# Side-chain changes in a nanobody designed against a DUF427 protein

The target was a DUF427 domain-containing protein from Alcanivoracaceae, possibly a single domain of it. The binding site lay mostly on strands and adjoining loops, where aromatic and leucine side chains mixed with polar groups. The binder was a 119-residue nanobody, numbered here sequentially along the chain and not by an antibody scheme.

Target sequence: MKAIWRGQVIAQSNQTIVLGGHHYFPRATVDERFLVKTSLSGQHRLAGPLYYFDLHSPDGGTLANGAWHAPEAPGELAILADHIAFEASVQVTS

Starting nanobody sequence: QVKLEESGGGLVQAGRSLRLSCAASEHTDGISLMGWFRQAPGKERESVAVIKHDGSKTSYADSVKGRFTISRDNAKKTLYLQMNSLKPEDTAVYYCAALYQSSWTFSSWGQGTQVTVSS

Co-folded model of the target and the binder:
């Protein structure tokens, strides 16, 4: 699977977790240059807090809250703690 | 699911201000986040401003920081977007949206309100 944003591959892995219609990429496979940490969090019933990143491209493009992770996910969802998912405007393709 | 209705859009000259409103129906229980999104012609819909349902945190797109303010009125079940120092590039359809704790992404959307900024 590849995550493509602004014509750039920002993550690539054959070990994504598919949950709720989203591909969760292992964080080590994500190009961290694109990620900017924010103070925004949401709450998910099963996964606990979701923390958001903005996406910043080297070409100057930005996407507010374009990615998230669930580092405190409990139980069977704890595998998500080191994974990142992307919002719908990021193309995820094989 | 919550029903969302936006208002306050219109035609405005660059440098002026508008305030958008989003009225929420019943079924607001379980909402984690609310936000304003926009879609300009030929572009994908993008996040503009997001607020935690309890009002404790906000987030803004870089292009609007310092000019736009998201807020809520809990008693009126209304979300606001104060848009100051408007630019032609702010021209878009603006959508109100809600994220439920049962969902990974925003799942309830309004119909949108047009904002047009003339130079």
């Amino acid at each position: 699977m590849k995550a493509i944003w602004r014509g750039q591959v920002i993550a690539q892995s054959n070990q994504t977790i598919v949950l709720g219609g989203h591909h969760y990429f292992p964080r080590a496979t994500v190009d961290e240059r694109f990620l900017v940490k924010t103070s925004l969090s949401g709450q998910h019933r099963l996964a606990g807090p979701l923390y958001y990143f903005d996406l910043h491209s080297p070409d100057g493009g930005t996407l507010a809250n374009g990615a998230w992770h669930a580092p405190e996910a409990p139980g069977e969802l704890a595998i998500l703690a080191d994974h990142i998912a992307f919002e719908a405007s990021v193309q995820v393709t094989s | 699911q919550v029903k969302l209705e936006e208002s306050g859009g219109g035609l405005v000259q660059a440098g002026r201000s508008l305030r958008l409103s989003c009225a929420a129906s019943e079924h607001t229980d379980g909402i984690s986040l609310m936000g304003w999104f926009r879609q300009a012609p030929g572009k994908e819909r993008e996040s503009v401003a997001v607020i935690k349902h309890d009002g404790s945190k906000t987030s803004y797109a870089d292009s609007v920081k310092g000019r736009f303010t998201i807020s809520r009125d809990n008693a009126k079940k209304t979300l606001y977007l104060q848009m100051n120092s408007l630019k032609p590039e702010d021209t878009a359809v603006y959508y109100c949206a809600a994220l439920y704790q049962s969902s990974w992404t925003f799942s309830s959307w309004g119909q949108g309100t047009q904002v047009t900024v003339s130079s």

All structures and binding outcomes below came from a structure prediction model, not from measurement.

In the starting model, all three of the binder's complementarity-determining regions (CDRs) reached the target. CDR1 lay by target Gly42, Gln43 and Tyr52, CDR2 by Leu40, Ser41 and Asn65, and CDR3 by Arg45 and a largely aromatic patch that included His22, Tyr24 and Trp68. Each round altered the current lead, the best design up to that point, and was judged against it. Changes always refer to the binder.

## Round 1: Val50Phe

Predicted engagement of the target by the Val50Phe variant waned sharply. Val50, in CDR2, had rested against target Leu40, but with phenylalanine the complex could not be modelled reliably. Both side chains are hydrophobic, so the ring was probably too large for the space. The starting design remained the lead.

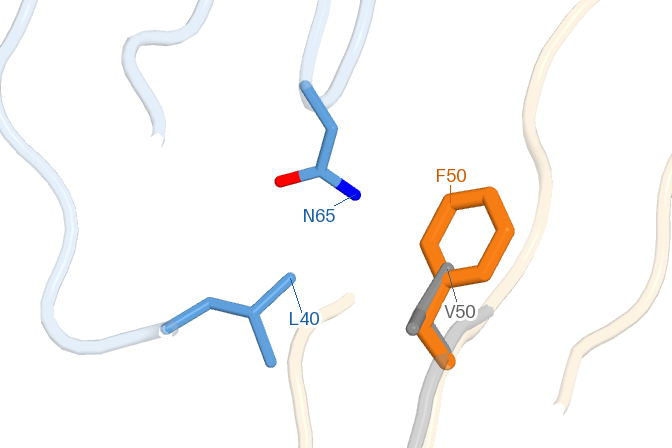
Val50Phe laid onto the earlier design's pose near target Leu40 and Asn65, with the old side chain gray, the new one orange and target residues blue. Throughout, dashed lines are the polar contacts of just the one model drawn; the discussion ignores those that don't recur across predictions.

## Round 2: Ser32Thr

The Ser32Thr variant's predicted affinity rose above that of the current lead. In CDR1, threonine did what serine had done, lying against target Gln43 and hydrogen-bonding to its backbone. The contacts therefore did not explain the gain, although the added methyl group may have steadied the loop or tightened the fit. This variant became the lead.

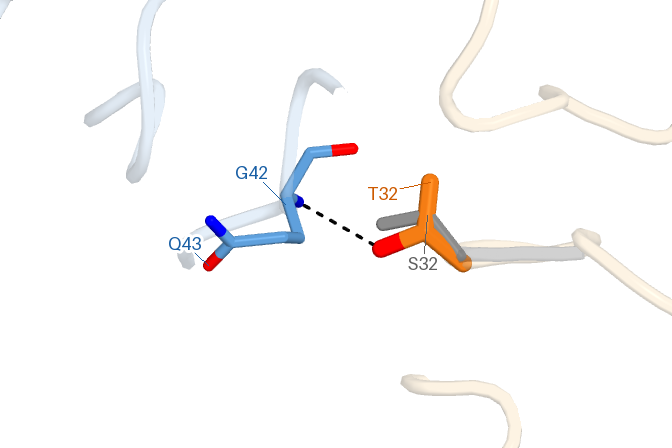
Ser32Thr beside target Gly42 and Gln43.

## Round 3: Ser59Ile

Ser59Ile seemed, in the model, to hurt binding badly. Ser59, in CDR2, had touched target Leu40 and formed a hydrogen bond with Asn65. The variant docked differently, placing Ile59 against target Ala78 and Ile79. Isoleucine's side chain cannot hydrogen-bond, which may have made it a poor match for the original, partly polar surroundings. The change was dropped.

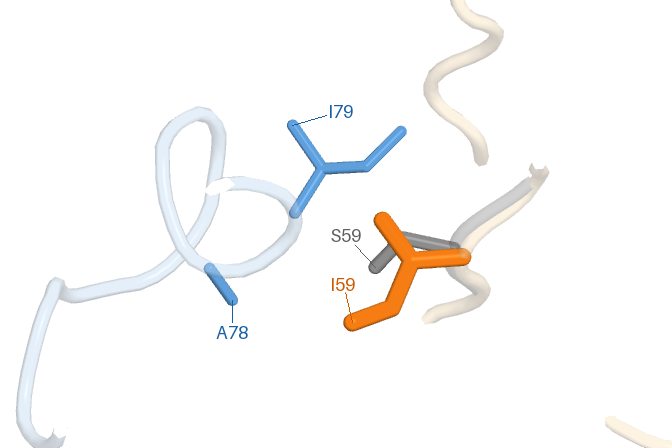
Ser59Ile near target Ala78 and Ile79, with the old binder laid onto the new pose.

## Round 4: Trp104Thr

Predicted binding with Trp104Thr worsened greatly. The CDR3 tryptophan had nestled among target Leu19, His22, Tyr24, His44, Ala47 and Leu50, and without it no dependable placement emerged. Threonine would probably have left most of this aromatic and aliphatic pocket empty. Trp104 was retained.

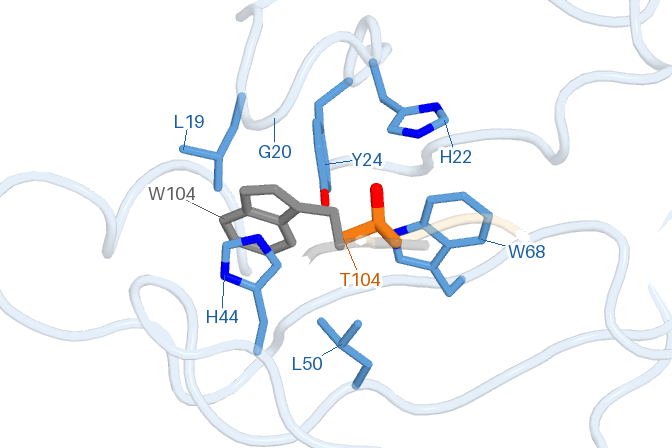
Trp104Thr among target Leu19, His22, Tyr24, His44, Leu50 and Trp68.

## Round 5: Thr32His

Applied to the current lead, Thr32His was predicted to be highly detrimental. Thr32 had held a hydrogen bond to the backbone of target Gln43, whereas the histidine variant's position on the target was uncertain. An imidazole can also hydrogen-bond, but its bulk and longer reach probably did not suit so close an approach to the main chain. Thr32 stayed.

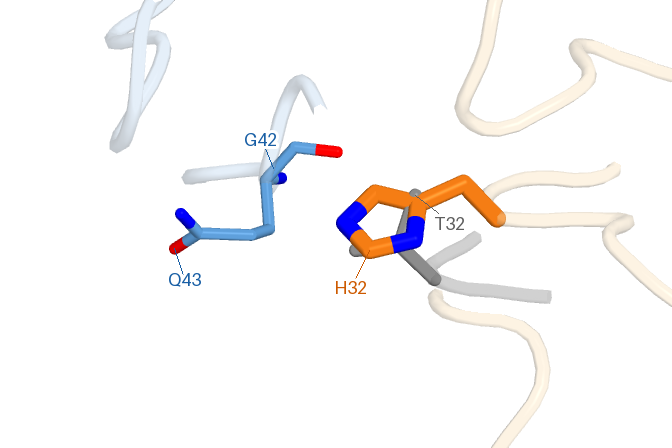
Thr32His next to target Gly42 and Gln43.

## Round 6: Trp104Tyr

The Trp104Tyr variant was a far weaker predicted binder than the current lead. The model could not settle on a complex, so nothing could be said to replace tryptophan's contacts in the pocket around target Tyr24 and His44. Aromatic character alone was apparently insufficient, perhaps because a single ring covers less surface than an indole. The lead was unchanged.

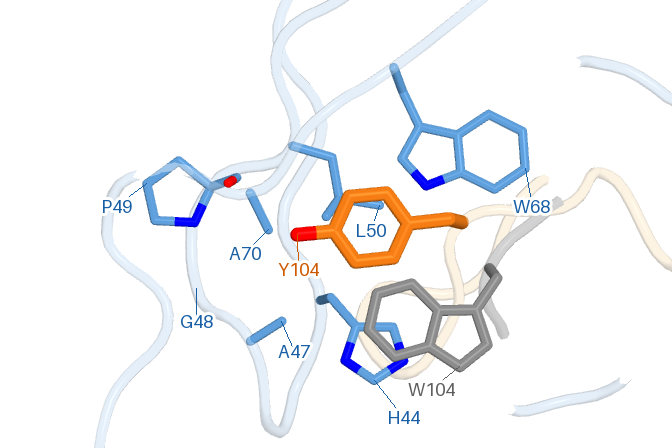
Trp104Tyr laid onto the earlier design's pose near target His44, Ala47, Leu50 and Trp68.

## Round 7: Leu99Ile and Ser102Arg

With Leu99Ile and Ser102Arg together, modelled engagement of the target fell steeply. Both CDR3 residues had been peripheral, Leu99 grazing target Tyr52 and Ser102 brushing His44 and Arg45. The variant had no trustworthy binding mode. A new arginine might have been repelled by target Arg45, or the branching of isoleucine might have disturbed the loop, but the effects could not be separated. Neither change was kept.

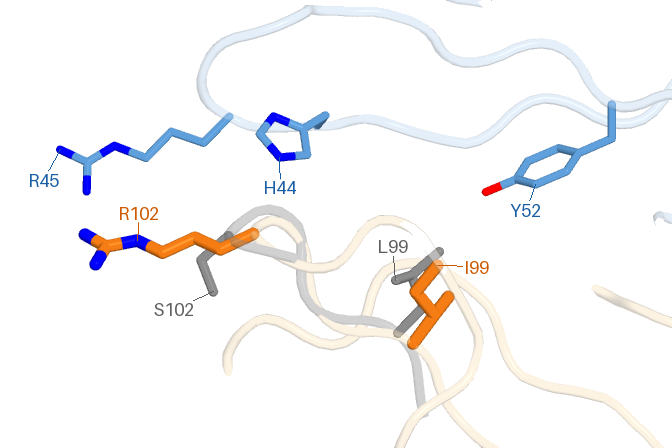
Leu99Ile and Ser102Arg with target His44, Arg45 and Tyr52.

## Round 8: Thr32Ala

The Thr32Ala variant's expected affinity sank far below that of the current lead. Alanine lacks the hydroxyl available for bonding to the backbone of target Gln43, and the model no longer placed the binder with any certainty. Taken with the serine, threonine and histidine results, this suggested that position 32 needed both small size and a hydroxyl. Threonine was retained.

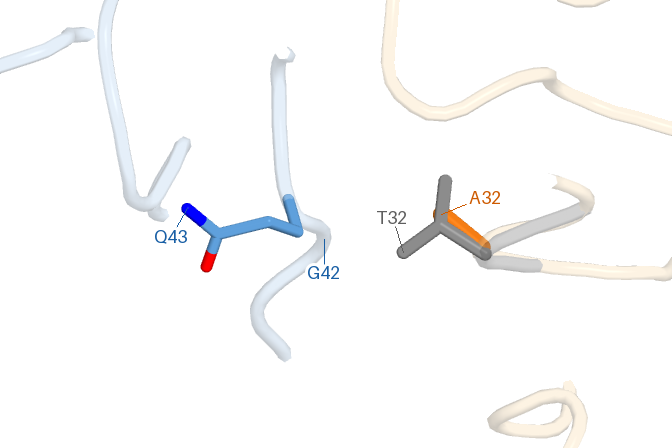
Thr32Ala laid onto the earlier design's pose beside target Gly42 and Gln43.

## Round 9: Thr105Asn

Thr105Asn appeared to do serious harm to predicted binding. In the lead, this CDR3 threonine leaned on the rings of target His22 and Trp68; with asparagine, the docking became unreliable. A compact, branched side chain bearing a methyl group plausibly suited those rings better than a polar amide. The change was discarded.

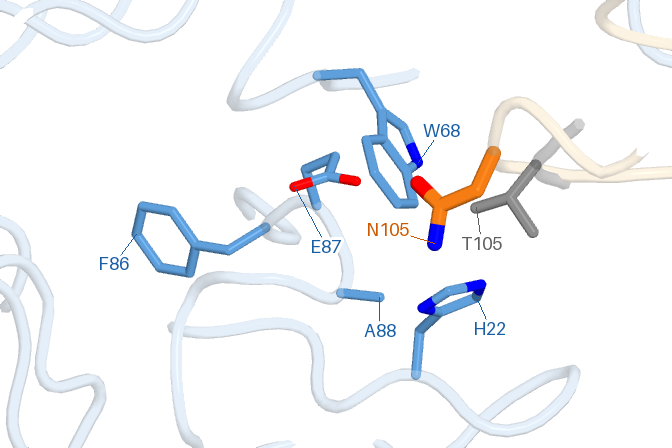
Thr105Asn near target His22, Trp68 and Phe86.

## Round 10: His53Tyr and Ser102Asp

Modelled binding with His53Tyr and Ser102Asp deteriorated severely. His53, in CDR2, had made no consistent contact with the target, and Ser102 had only skimmed target His44 and Arg45. Although aspartate might have complemented Arg45, no well-defined complex was obtained. The earlier contacts did not account for the loss, and either change could have caused it. Both were set aside.

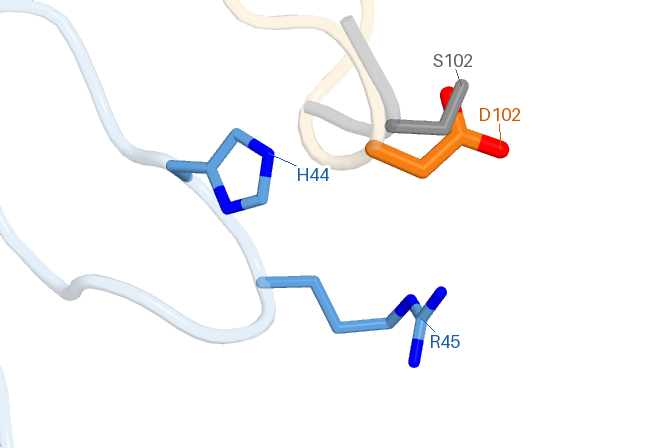
Ser102Asp beside target His44 and Arg45.

## Round 11: Ser59Asn and Gln101Glu

Applied together, Ser59Asn and Gln101Glu were predicted to benefit binding. Asn59 preserved serine's contact with target Leu40 and hydrogen bond to Asn65, while adding a contact with Thr38 and a hydrogen bond to Asp54. The binder's framework Ser47 also gained a hydrogen bond to target Asn65.

In CDR3, Glu101 behaved like glutamine, lying against target Gln43 and forming a main-chain hydrogen bond with the backbone of Arg45. The new contacts pointed to the Asn59 amide, which can both donate and accept hydrogen bonds, but neither change was tested alone. Both entered the lead.

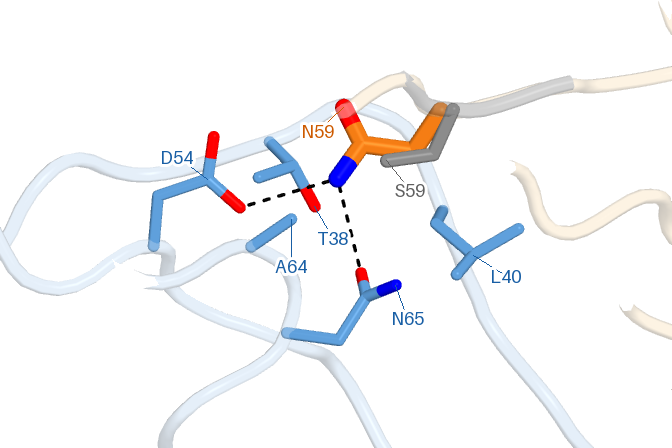
Ser59Asn among target Thr38, Leu40, Asp54 and Asn65.

## Round 12: Trp104Tyr

Made on the updated lead, the Trp104Tyr variant was again a much weaker predicted binder. Tryptophan had still occupied the pocket lined by target Tyr24, His44 and Leu50, and tyrosine once more left the arrangement unresolved. The added bonds around binder Asn59 apparently could not compensate for losing the indole. Trp104 stayed.

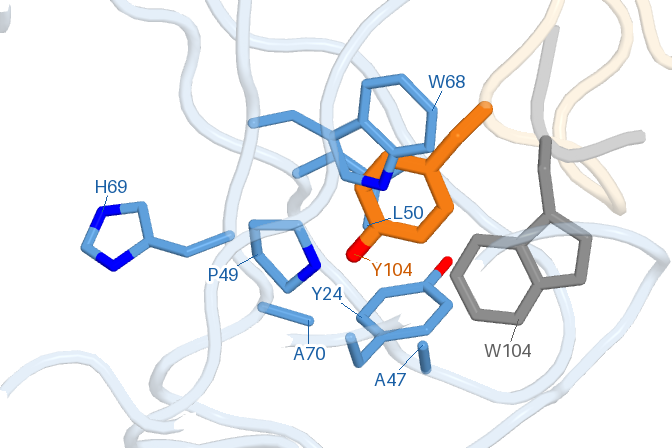
Trp104Tyr laid onto the earlier design's pose near target Tyr24, Ala47, Leu50 and Trp68.

## Round 13: Leu33Trp

Computed engagement of the target by the Leu33Trp variant dropped markedly. Leu33, in CDR1, had fitted against target Leu40, Gly42 and Tyr52, whereas the tryptophan variant could not be positioned credibly. Glycine allows a partner to come close to the strand, and a broad, rigid indole probably did not fit where leucine had. The lead kept Leu33.

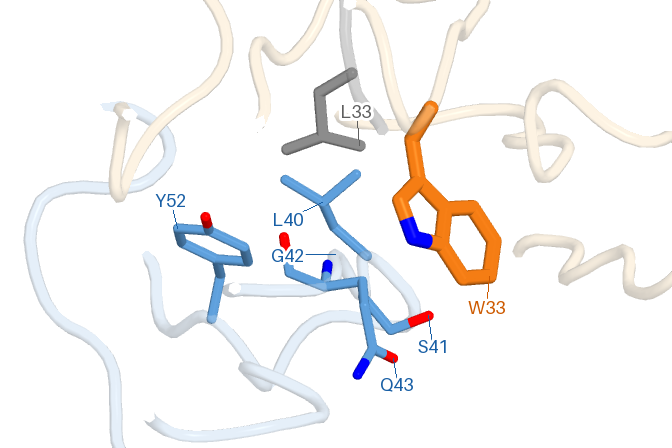
Leu33Trp with target Leu40, Gly42 and Tyr52.

## Round 14: Lys52Asn

The Lys52Asn variant's predicted affinity exceeded that of the current lead. Lys52, in CDR2, had hydrogen-bonded to target Ser41, which the shorter asparagine scarcely reached. Elsewhere, binder Asn59 settled against target Asn65. The contacts did not clearly explain the gain; removing a long, charged side chain from the interface may have been worth more than its hydrogen bond. This variant became the lead.

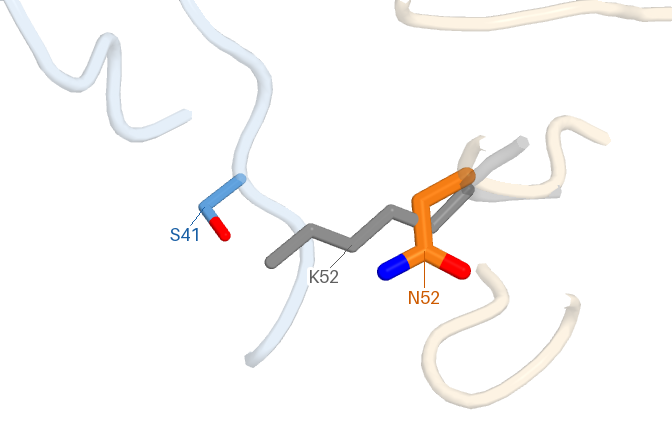
Lys52Asn near target Ser41.

## Round 15: Asn59Ser and Glu101Ser

Asn59Ser with Glu101Ser seemed to hurt predicted binding. Ser59 still touched target Leu40 and bonded to Asn65, but it lost the hydrogen bond to Asp54 and the snug fit against Thr38 and Asn65. Binder Ser47 lost its bond to target Asn65 as well. Ser101 maintained the backbone link to target Arg45 but no longer lay against Gln43. Either shortened side chain could have contributed, and the pair was rejected.

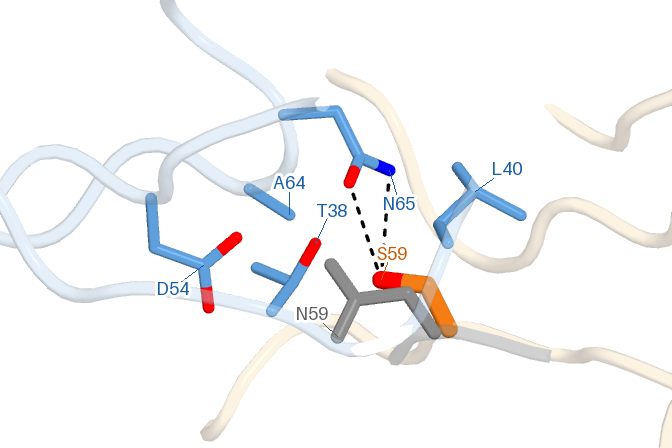
Asn59Ser among target Thr38, Leu40, Asp54 and Asn65.

## Round 16: Leu33His and Asn59Lys

Predicted binding with Leu33His and Asn59Lys worsened drastically, and no convincing complex formed in the model. Histidine put a polar ring where leucine had met target Leu40, Gly42 and Tyr52. Lysine could in principle have paired with target Asp54, but it is longer than asparagine and cannot accept hydrogen bonds. Either mismatch might have been responsible, and neither change was carried forward.

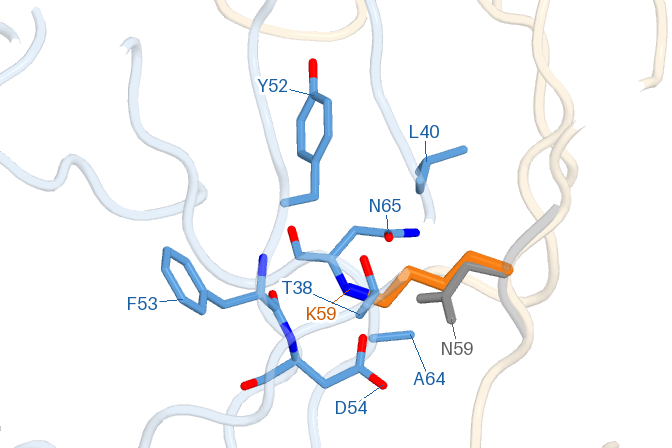
Asn59Lys laid onto the earlier design's pose near target Thr38, Leu40, Asp54 and Asn65.

## Round 17: Thr105Pro

Thr105Pro was predicted to be strongly detrimental to binding. Threonine had rested on target His22 and Trp68, whereas the proline variant's placement was doubtful. Proline restricts the backbone and removes its amide hydrogen, so it may have distorted CDR3 immediately beside binder Trp104. Thr105 was retained.

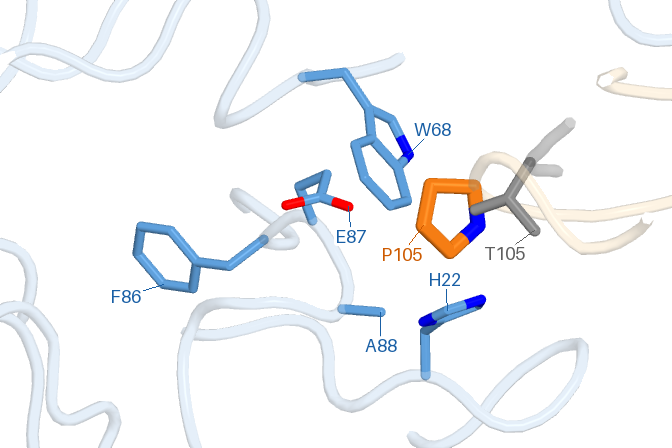
Thr105Pro near target His22, Trp68 and Phe86.

## Round 18: Thr58Asp

The Thr58Asp variant was about the same as the current lead in predicted binding. Both side chains at this CDR2 position made only glancing contact with target Ser39 and Leu40, which probably explained why a new charge was tolerated. Binder Asn59 no longer pressed against target Asn65, at no evident cost. The lead kept Thr58.

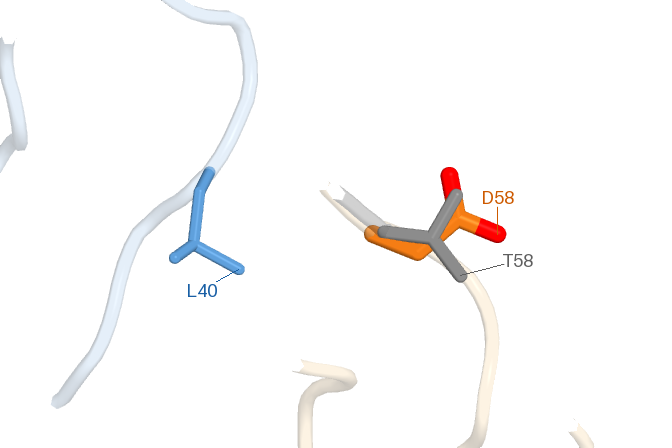
Thr58Asp near target Leu40.

## Round 19: Asn59Ser and Thr105Val

With Asn59Ser and Thr105Val, predicted engagement of the target waned. Valine, similar in shape to threonine, preserved the contacts with target His22 and Trp68. Ser59 again gave up the hydrogen bond to target Asp54 and the close fit against Thr38 and Asn65. This made position 59 the likelier cause, although valine was not tested alone. Neither change was adopted.

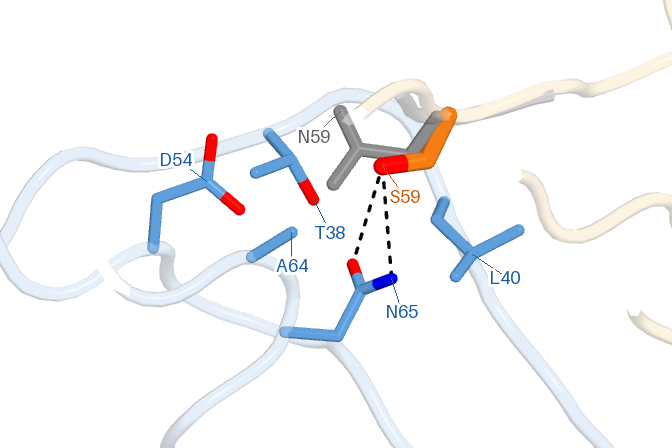
Asn59Ser with target Thr38, Leu40, Asp54 and Asn65.

## The final design

The best design was the lead from round 14, which carried Ser32Thr, Lys52Asn, Ser59Asn and Gln101Glu. It was predicted to bind far better than the starting nanobody, and its interface was modelled with confidence.

Final nanobody sequence: QVKLEESGGGLVQAGRSLRLSCAASEHTDGITLMGWFRQAPGKERESVAVINHDGSKTNYADSVKGRFTISRDNAKKTLYLQMNSLKPEDTAVYYCAALYESSWTFSSWGQGTQVTVSS

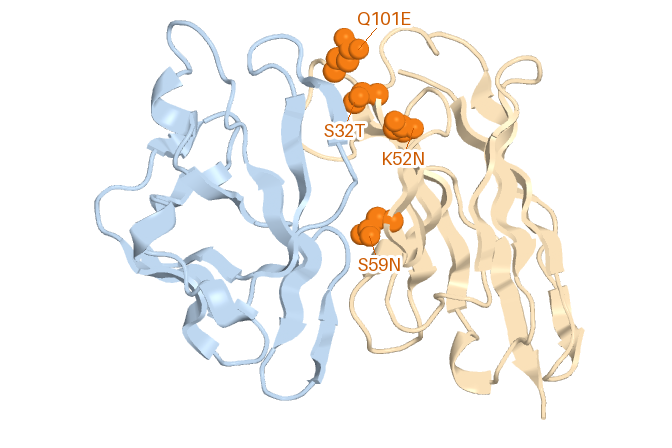
The final complex, with the target pale blue, the binder pale orange and side chains that differ from the start as orange spheres.

## What the target wanted from a binder

The predictions favored tryptophan at binder position 104, in the pocket formed by target Leu19, His22, Tyr24, His44, Ala47 and Leu50; even tyrosine was a poor substitute. Beside it, threonine at 105 suited target His22 and Trp68, and valine made the same contacts. Position 32 called for a small hydroxyl-bearing residue, preferably threonine, to meet the backbone of target Gln43. Glu101 lay against that same target residue and bonded to the Arg45 backbone, as glutamine had.

Around target Leu40, the predictions favored the modest aliphatic side chains of binder Leu33 and Val50. Asparagine at 59 linked target Asp54 and Asn65 and appeared preferable to serine, though that comparison always involved a second change. Asparagine was also preferred to lysine at 52, while position 58 tolerated aspartate. Binder Asp62 remained close to the like-charged target Asp54, a possible liability that was never tested.

The predictions argued against bulky rings at binder positions 32, 33 and 50, alanine at 32, isoleucine at 59, smaller residues at 104, and asparagine or proline at 105. Charged residues at 102 fared badly too, but only in paired changes. Overall, they favored leaving the hydrophobic contacts intact and making small adjustments to the polar side chains around them.